Target, the sulfurtransferase complex subunit TusB from Neptuniibacter: MTLHILNKSPSNTGVIKDMLQAVSENDSILMMEDAAYFVLEAHVAVFGSLPKSVQLYALSPDIEARGLSSKTPSIITLIDDKGFVQLCCDNSKTVSWF

Starting binder, a 122-residue nanobody (VHH): QVQLQESGGGLVQAGGSLRLSCAASGTTISSNVVGWYRQAPGKERELVAGITNRGTTVYADSVKGRFTISRDNAKNTVYLQMNSLKPEDTAVYYCAVILLRGSRGGRGENYWGQGTQVTVSS

A model of the two together, with the target as the first chain:
């Protein structure tokens, strides 16, 4: 199982495309920094083609700093820094896309 | 290229202390997530302590109050201070860096050191 970390905004279409091609069943995706904007309705649809077993996370400090708490759909789980480190441990591999 | 060099392991009696170091090159540790992990023979690798790019520290319940993770940005080095050591702390300890920054369109995987043995005798 692989943790994919995304830190670029939705305007970085090449980065998101490359990551989506590498995601497999039971993988996790963590959105941090400007990737927090992927929680918006206009952007979250890019994950729709992924297997249902893929878990979606966003880093709560980055969501809060951008005023996105009320805009975050229930399919995305908010985690803090402790949850971030735990995700890194729970996955055998971590890949960052930047 | 990112490289990690662990040091500070060894043999120590129960109740003793050790300080592990993880010196990094090819990346800046303050911009990344750095973790200490351990693996005993026949057991799964487990998280011991971590420090995030935001400076947040995290500890496994089994080491809370005994172990302290810290970093020295000038030396590009992360430390694990291990106090009140117990025989069950015996393991190979690994430093790992999760690379969060790089060239545009880049891809970073986690990097592991070679490991350092810690043996705690009763």
């Amino acid at each position: 199982m692989t943790l994919h970390i995304l830190n670029k905004s939705p305007s970085n279409t090449g980065v998101i495309k490359d990551m989506l091609q590498a995601v497999s069943e039971n993988d996790s995706i963590l959105m941090m920094e400007d990737a927090a904007y992927f929680v918006l309705e206009a952007h979250v649809a890019v994950f729709g083609s992924l297997p249902k077993s893929v878990q979606l996370y966003a880093l709560s400090p980055d969501i809060e700093a951008r005023g996105l708490s009320s805009k975050t759909p229930s399919i995305i789980t908010l985690i803090d820094d402790k949850g971030f480190v735990q995700l890194c441990c729970d996955n055998s591999k971590t890949v960052s896309w930047f | 290229q990112v490289q990690l060099q662990e040091s500070g392991g060894g043999l120590v009696q129960a109740g003793g202390s050790l300080r592990l170091s993880c010196a990094a090159s090819g990346t800046t540790i303050s911009s990344n997530v750095v973790g200490w992990y351990r693996q005993a023979p026949g057991k799964e690798r487990e998280l011991v302590a971590g420090i995030t790019n935001r400076g947040t520290t995290v500890y496994a319940d089994s080491v809370k109050g005994r172990f302290t993770i810290s970093r020295d940005n000038a030396k590009n080095t992360v430390y694990l201070q291990m106090n009140s050591l117990k025989p069950e702390d015996t393991a190979v300890y690994y430093c790992a860096v999760i690379l969060l920054r790089g060239s545009r369109g880049g891809r970073g995987e986690n990097y592991w050191g070679q490991g350092t043995q810690v043996t705690v005798s009763s």

Residues are numbered sequentially along each chain, not by an antibody scheme. The structures and the effects of the edits were computed rather than measured.

In the starting model, the nanobody's CDR3 ran along the target's C-terminal strand, hydrogen bonding to the backbone between Thr94 and Phe98, and also reached the target's Ile5, Asn7, Met32 and Glu33. CDR1, CDR2 and part of the framework covered the target helix running from Asp81 to Cys89.

## Step 1: V33W

Predicted affinity fell sharply with V33W in CDR1. The binder's valine had rested against the target's Phe84, and tryptophan touched both Phe84 and Val85. Despite the added contact, the indole was probably too bulky for the space beside this helix.

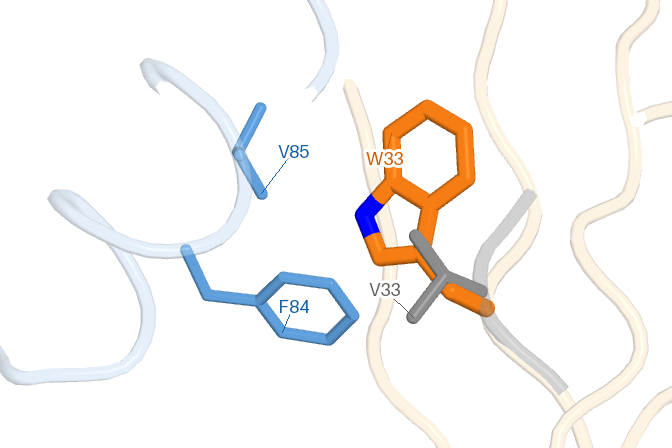
V33W beside the target's Phe84 and Val85, with the old side chain gray, the new one orange and target residues blue. Only one of the repeated predictions is pictured each time, with dashes for its possible hydrogen bonds; the description keeps to bonds found in a majority of the models.

## Step 2: R101L

R101L in CDR3 was computed to be unfavorable. The binder's arginine had formed a salt bridge with the target's Glu33, whereas leucine only grazed the target's Phe98. Leaving the carboxylate without its positive partner was the likely cost.

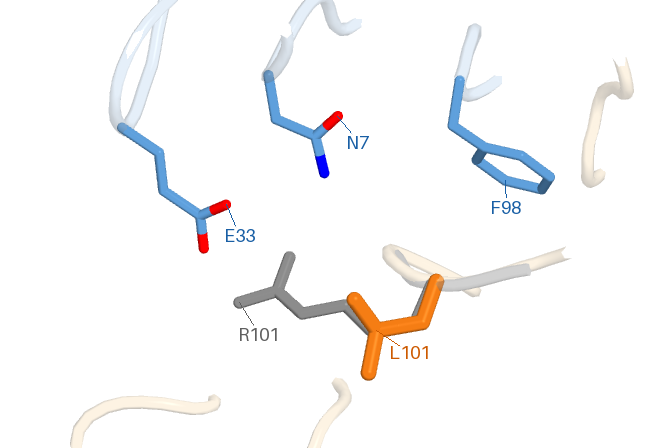
R101L with the target's Asn7, Glu33 and Phe98.

## Step 3: T56E

The CDR2 edit T56E left predicted affinity about the same. The binder's threonine had hydrogen bonded to the target's Asp81. Glutamate still lay against Asp81, but brought a like charge in place of that bond, and the binder's Thr52 lost its own bond to the aspartate. Framework Leu47 gained contact with the target's Gln86. These contacts did not make clear why the change cost so little.

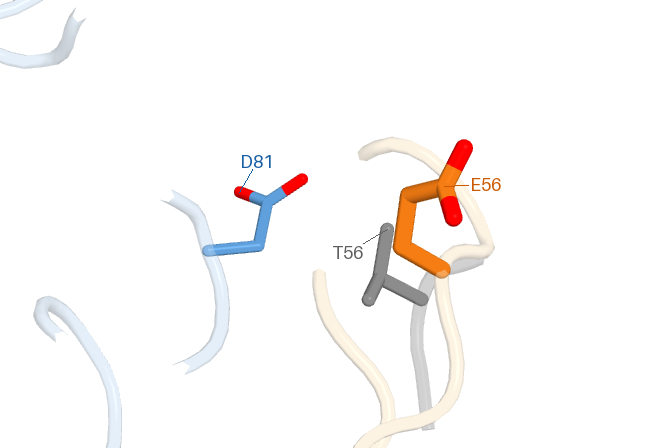
T56E next to the target's Asp81.

## Step 4: R107M

R107M, in CDR3, underperformed in silico. Both side chains lay against the target's Val95 and Trp97, and methionine removed a positive charge from near the target's Lys93, so the contacts did not explain the decline. Arginine may have suited the tryptophan better, since a guanidinium group can stack on an aromatic ring.

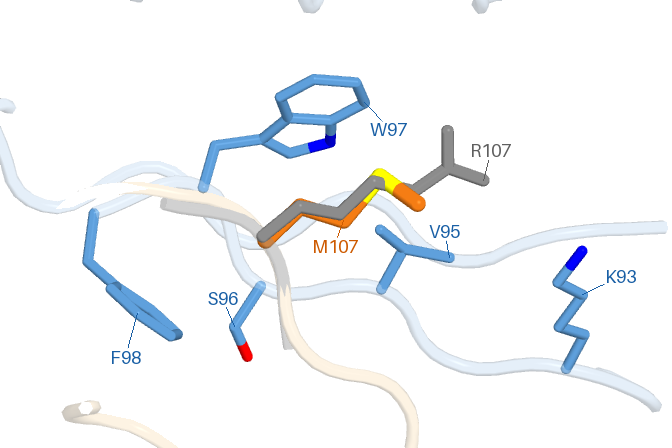
R107M with the target's Lys93, Val95, Ser96, Trp97 and Phe98.

## Step 5: V58L

With V58L in CDR2, predicted affinity fell. Valine had fitted against the target's Lys82 and Val85, but leucine kept only Val85. Two binder framework contacts also disappeared, Tyr37 with the target's Cys89 and Leu47 with its Val85. The longer side chain may have disturbed how the nanobody sat on the helix.

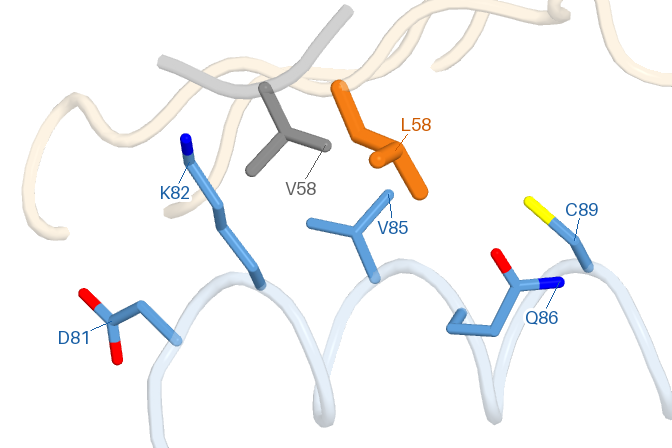
V58L with the target's Asp81, Lys82, Val85, Gln86 and Cys89.

## Step 6: L100V

Shortening a CDR3 side chain with L100V was computed to be roughly neutral. Valine kept the backbone hydrogen bond to the target's Asn7 but gave up leucine's packing against Ile5 and Met32. In this background those hydrophobic contacts appeared dispensable. The starting nanobody remained the best design so far.

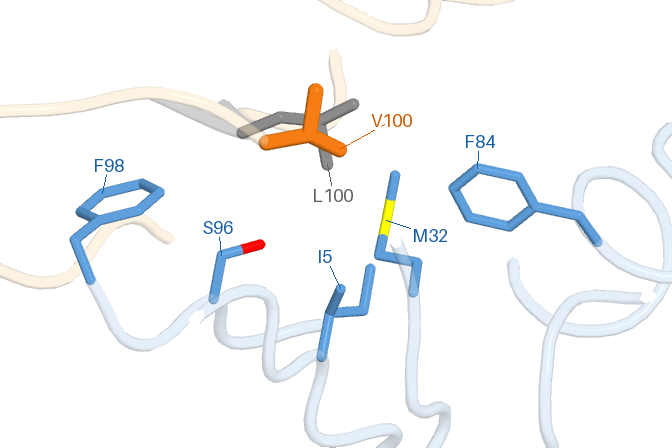
L100V among the target's Ile5, Met32, Phe84, Ser96 and Phe98.

## Step 7: V58Q

A polar replacement in CDR2, V58Q, proved unfavorable in the calculation. Glutamine retained valine's contacts with the target's Lys82 and Val85. In CDR3, the binder's Arg104 gained a hydrogen bond to the target's Asn12, while Asn110 stopped packing against the target's Thr94. Leucine and glutamine are both longer than valine, which suggested that position 58 preferred a compact side chain.

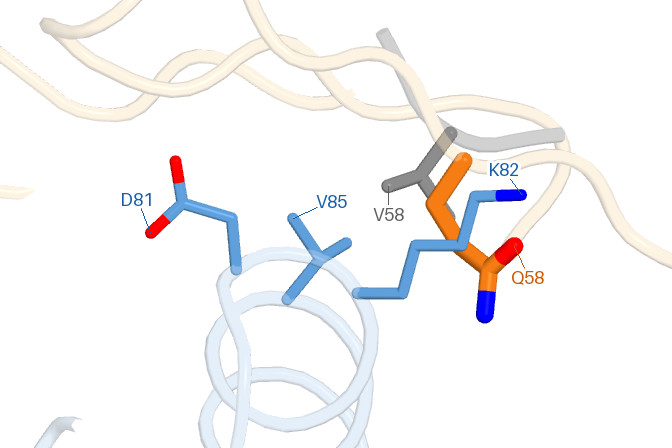
V58Q with the target's Asp81, Lys82 and Val85.

## Step 8: G106P

G106P in CDR3 performed about as well in silico as the best design so far. The backbone hydrogen bond to the target's Phe98 survived. Proline has no amide hydrogen to donate but can still accept a bond through its carbonyl, and the loop apparently accommodated its ring.

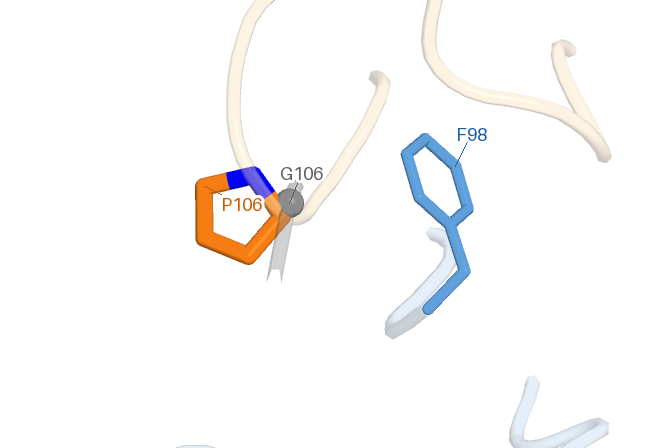
G106P beside the target's Phe98.

## Step 9: E109Y

Predicted affinity rose with E109Y in CDR3. Glutamate had packed against the target's Lys93 and formed a salt bridge with it. Tyrosine gave up the bridge but lay across both Lys93 and Val95. The binder's neighboring Asn110 gained contact with Lys93 and a hydrogen bond to the backbone of the target's Ser92, while Leu100 lost touch with the target's Ile5.

Covering the valine and the lysine's aliphatic stem with a ring was plausibly worth more than the ion pair. E109Y was carried forward.

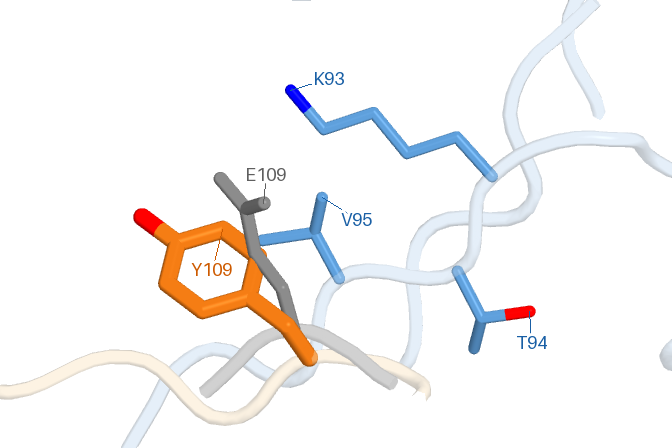
E109Y with the target's Lys93, Thr94 and Val95.

## Step 10: N53Q

N53Q in CDR2 made little difference to predicted affinity. Asparagine had only skimmed the target's Met32, Glu33 and Phe84, and glutamine did the same while also brushing Leu59. The extra methylene apparently found nothing substantial to engage.

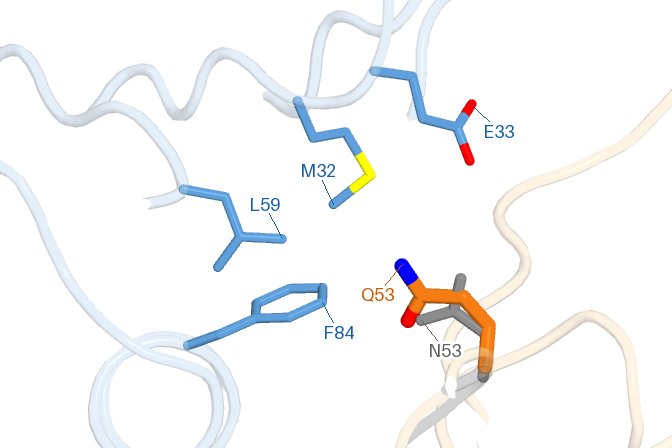
N53Q near the target's Met32, Glu33, Leu59 and Phe84.

## Step 11: G102K

The CDR3 edit G102K was computed to be unfavorable. Lysine packed against the target's Phe98, which glycine had hardly reached, but the binder's Gly105 lost its backbone hydrogen bond to that residue. The new side chain may have shifted the loop, trading main-chain pairing for a less useful contact.

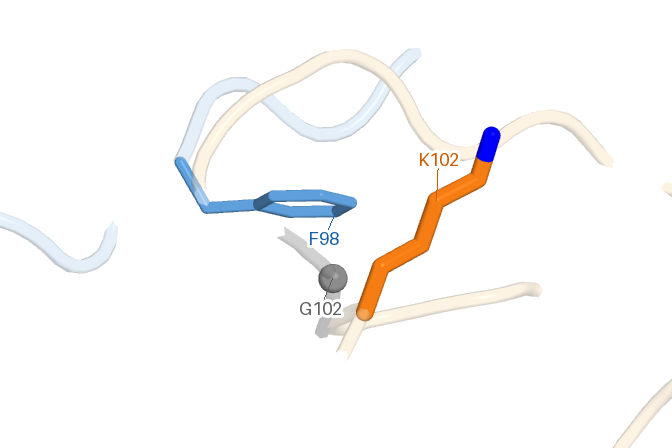
G102K beside the target's Phe98.

## Step 12: L100V

Made again, now alongside Tyr109, L100V outperformed the best design so far in silico. Leucine had packed against the target's Met32 and Phe84 and bonded through its backbone to Asn7. Valine made only light contact with the target's Ile5, Asn7, Phe84, Ser96 and Phe98. The binder also lost a salt bridge from Arg54 to the target's Asp62 and a hydrogen bond from Thr52 to Asp81.

These losses did not account for the gain, though a smaller side chain may have eased crowding. The edit had been neutral in step 6, so its value seemed to depend on the background. Val100 was kept with Tyr109.

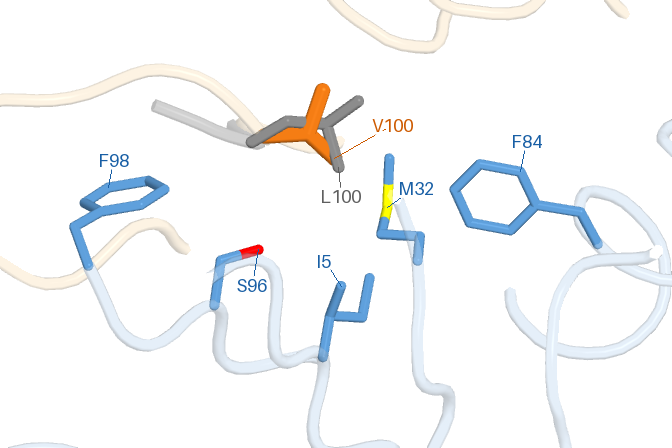
L100V in the Tyr109 background, with the target's Ile5, Met32, Phe84, Ser96 and Phe98.

## Step 13: T52L

Predicted affinity held about level with T52L in CDR2. Threonine had lain against the target's Asp81, and leucine extended to Phe84 and Val85 as well. The binder's Leu47, however, lost contact with the target's Cys89, so packing gained at one end of the helix may have been offset at the other.

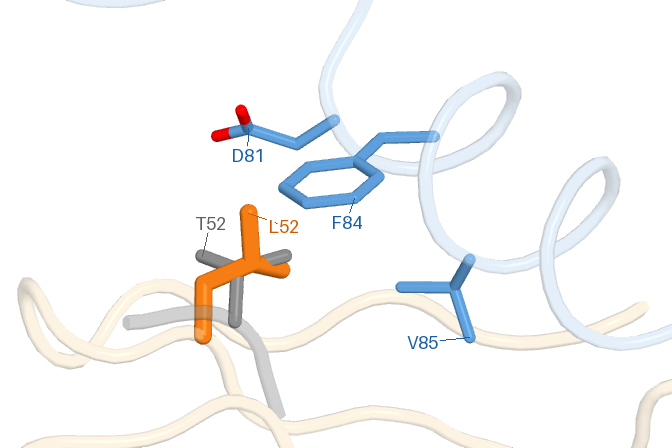
T52L with the target's Asp81, Phe84 and Val85.

## Step 14: N53Y

An aromatic edit in CDR2, N53Y, also came out roughly neutral in the calculation. Tyrosine replaced asparagine's glancing contacts with firmer packing on the target's Met32. The binder's Val100 also settled against Met32, and Thr52 regained its hydrogen bond to the target's Asp81. There seemed to be room for a ring here, but little reward.

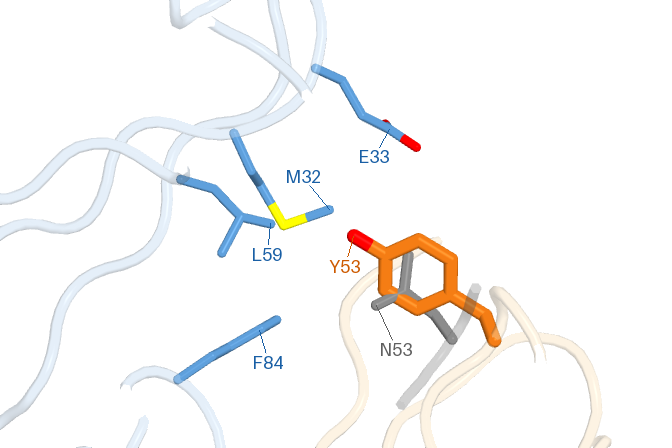
N53Y near the target's Met32, Glu33, Leu59 and Phe84.

## Step 15: N53V

N53V, at the same CDR2 position, lowered predicted affinity by a large margin. Valine made no lasting contact with the target, and the binder's Asn110 lost its hydrogen bond to the backbone of the target's Ser92. Asparagine's faint contacts seemed too small a loss to explain this. Unlike asparagine, glutamine and tyrosine, valine branches at its beta carbon, which may have strained the loop.

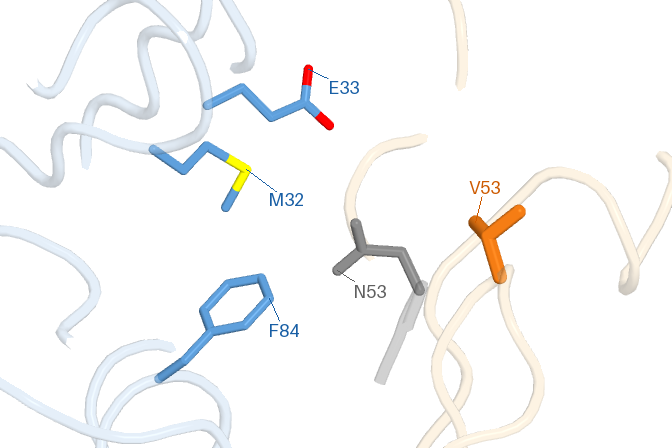
N53V with the target's Met32, Glu33 and Phe84.

## Step 16: V100G

Removing a CDR3 side chain with V100G was computed to be strongly unfavorable. Valine had sat lightly among the target's Ile5, Asn7, Phe84, Ser96 and Phe98. The glycine variant could not be placed reliably on the target, so its contacts were unknown. Since both leucine and valine had supported the modelled complex, some hydrophobic bulk was probably needed to fill this space or steady the loop.

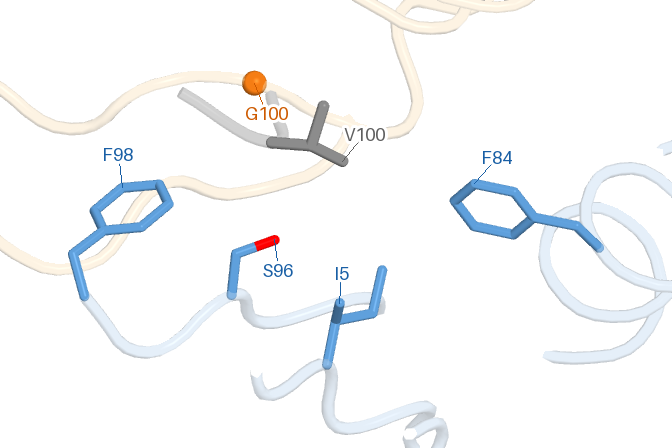
V100G laid onto the earlier design's pose, with the target's Ile5, Phe84, Ser96 and Phe98.

## Step 17: N110G

N110G, near the end of CDR3, raised predicted affinity. Asparagine had hydrogen bonded to the backbone of the target's Ser92 and Thr94 and packed against Lys93 and Thr94. Glycine kept only the main-chain bond to Thr94. In the binder's framework, Tyr37 gained contact with the target's Val85 and Arg45 bonded to the backbone of the target's Asn91, although Leu47 lost contact with Cys89.

Removing the side chain may have let the framework settle more favorably while the strands stayed paired. Gly110 joined Val100 and Tyr109 in the best design so far.

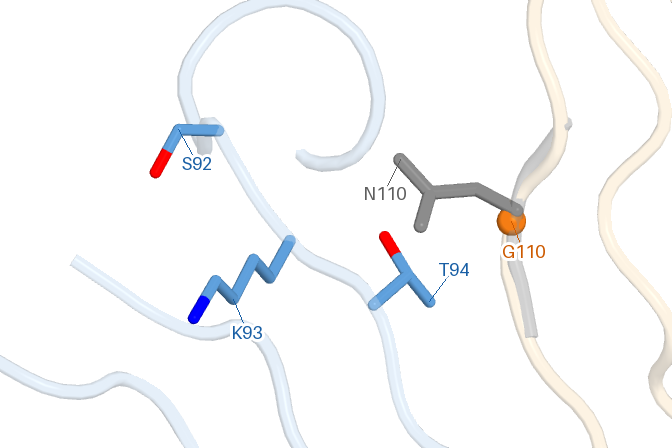
N110G with the target's Ser92, Lys93 and Thr94.

## Step 18: R101K

The conservative CDR3 edit R101K left predicted affinity essentially unchanged. Lysine preserved arginine's salt bridge with the target's Glu33. Set beside the decline with leucine in step 2, this suggested that the positive charge mattered more than the group carrying it.

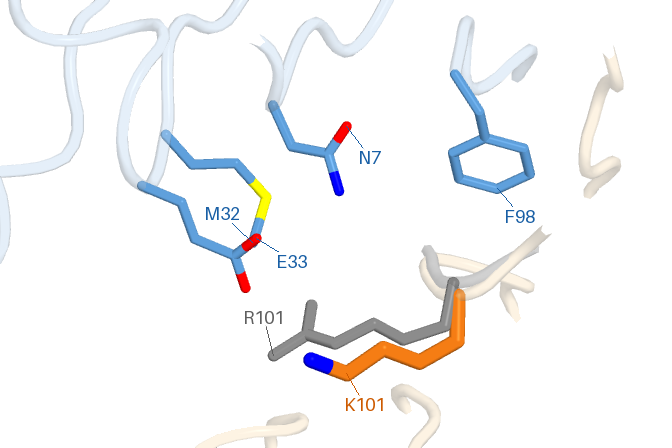
R101K with the target's Asn7, Met32, Glu33 and Phe98.

## Step 19: G108F

G108F in CDR3 underperformed in silico. Phenylalanine kept glycine's backbone hydrogen bond to the target's Ser96, but its ring found no packing partner on the target. The binder's Leu99 gained contact with the target's Phe98, and Thr52 and Gly110 each gained a hydrogen bond. Against that, the binder's Gly105 lost its backbone bond to Phe98, and Tyr37 no longer rested on the target's Val85. The ring may have distorted the loop.

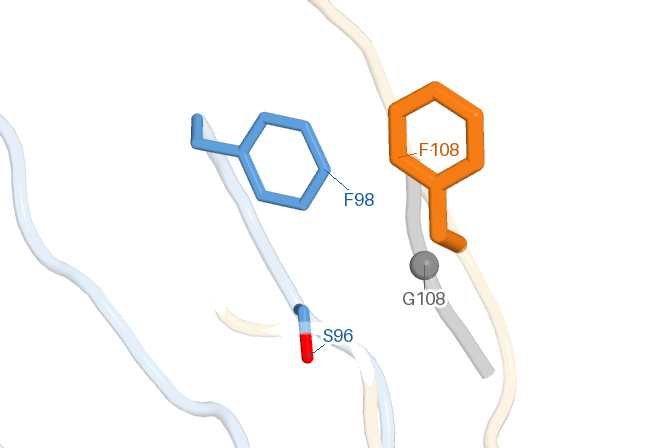
G108F beside the target's Ser96 and Phe98.

## The final design

The best design overall carried L100V, E109Y and N110G, all in CDR3. Its predicted affinity was far higher than that of the starting nanobody, and its interface was modelled with confidence.

Final sequence: QVQLQESGGGLVQAGGSLRLSCAASGTTISSNVVGWYRQAPGKERELVAGITNRGTTVYADSVKGRFTISRDNAKNTVYLQMNSLKPEDTAVYYCAVILVRGSRGGRGYGYWGQGTQVTVSS

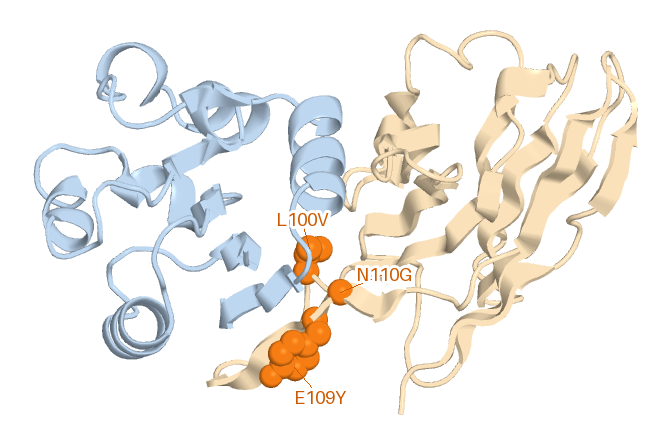
The final complex, with the target pale blue, the binder pale orange and the side chains that differ from the start as orange spheres.

## What the target wants from a binder

Along the target's C-terminal strand, the predictions favored backbone pairing, from binder Gly110 to Thr94, Leu99 and Gly108 to Ser96, and Gly105 and Gly106 to Phe98. They preferred glycine to the alternatives tried at binder positions 102, 108 and 110, while 106 tolerated proline. Tyrosine at 109 covered the target's Val95, and arginine at 107 lay against Trp97. Position 100 did best with a small hydrophobic side chain, at least alongside Tyr109, and position 101 called for arginine or lysine opposite the target's Glu33.

On the target helix, the predictions favored compact valines at binder position 33, against Phe84, and at 58, against Lys82 and Val85. Framework Tyr37, Arg45 and Leu47 and the CDR2 salt bridge from Arg54 to the target's Asp81 completed the modelled site, but were never edited. Binder positions 52 and 56 tolerated the replacements tried.

The changes the predictions most strongly disfavored were tryptophan at 33, valine at 53 and glycine at 100. Lengthening residue 58, removing the charge at 101 or 107, and adding large side chains at 102 or 108 were also computed to be costly. Extra contacts alone were a poor guide, since two of the three retained edits made a side chain smaller.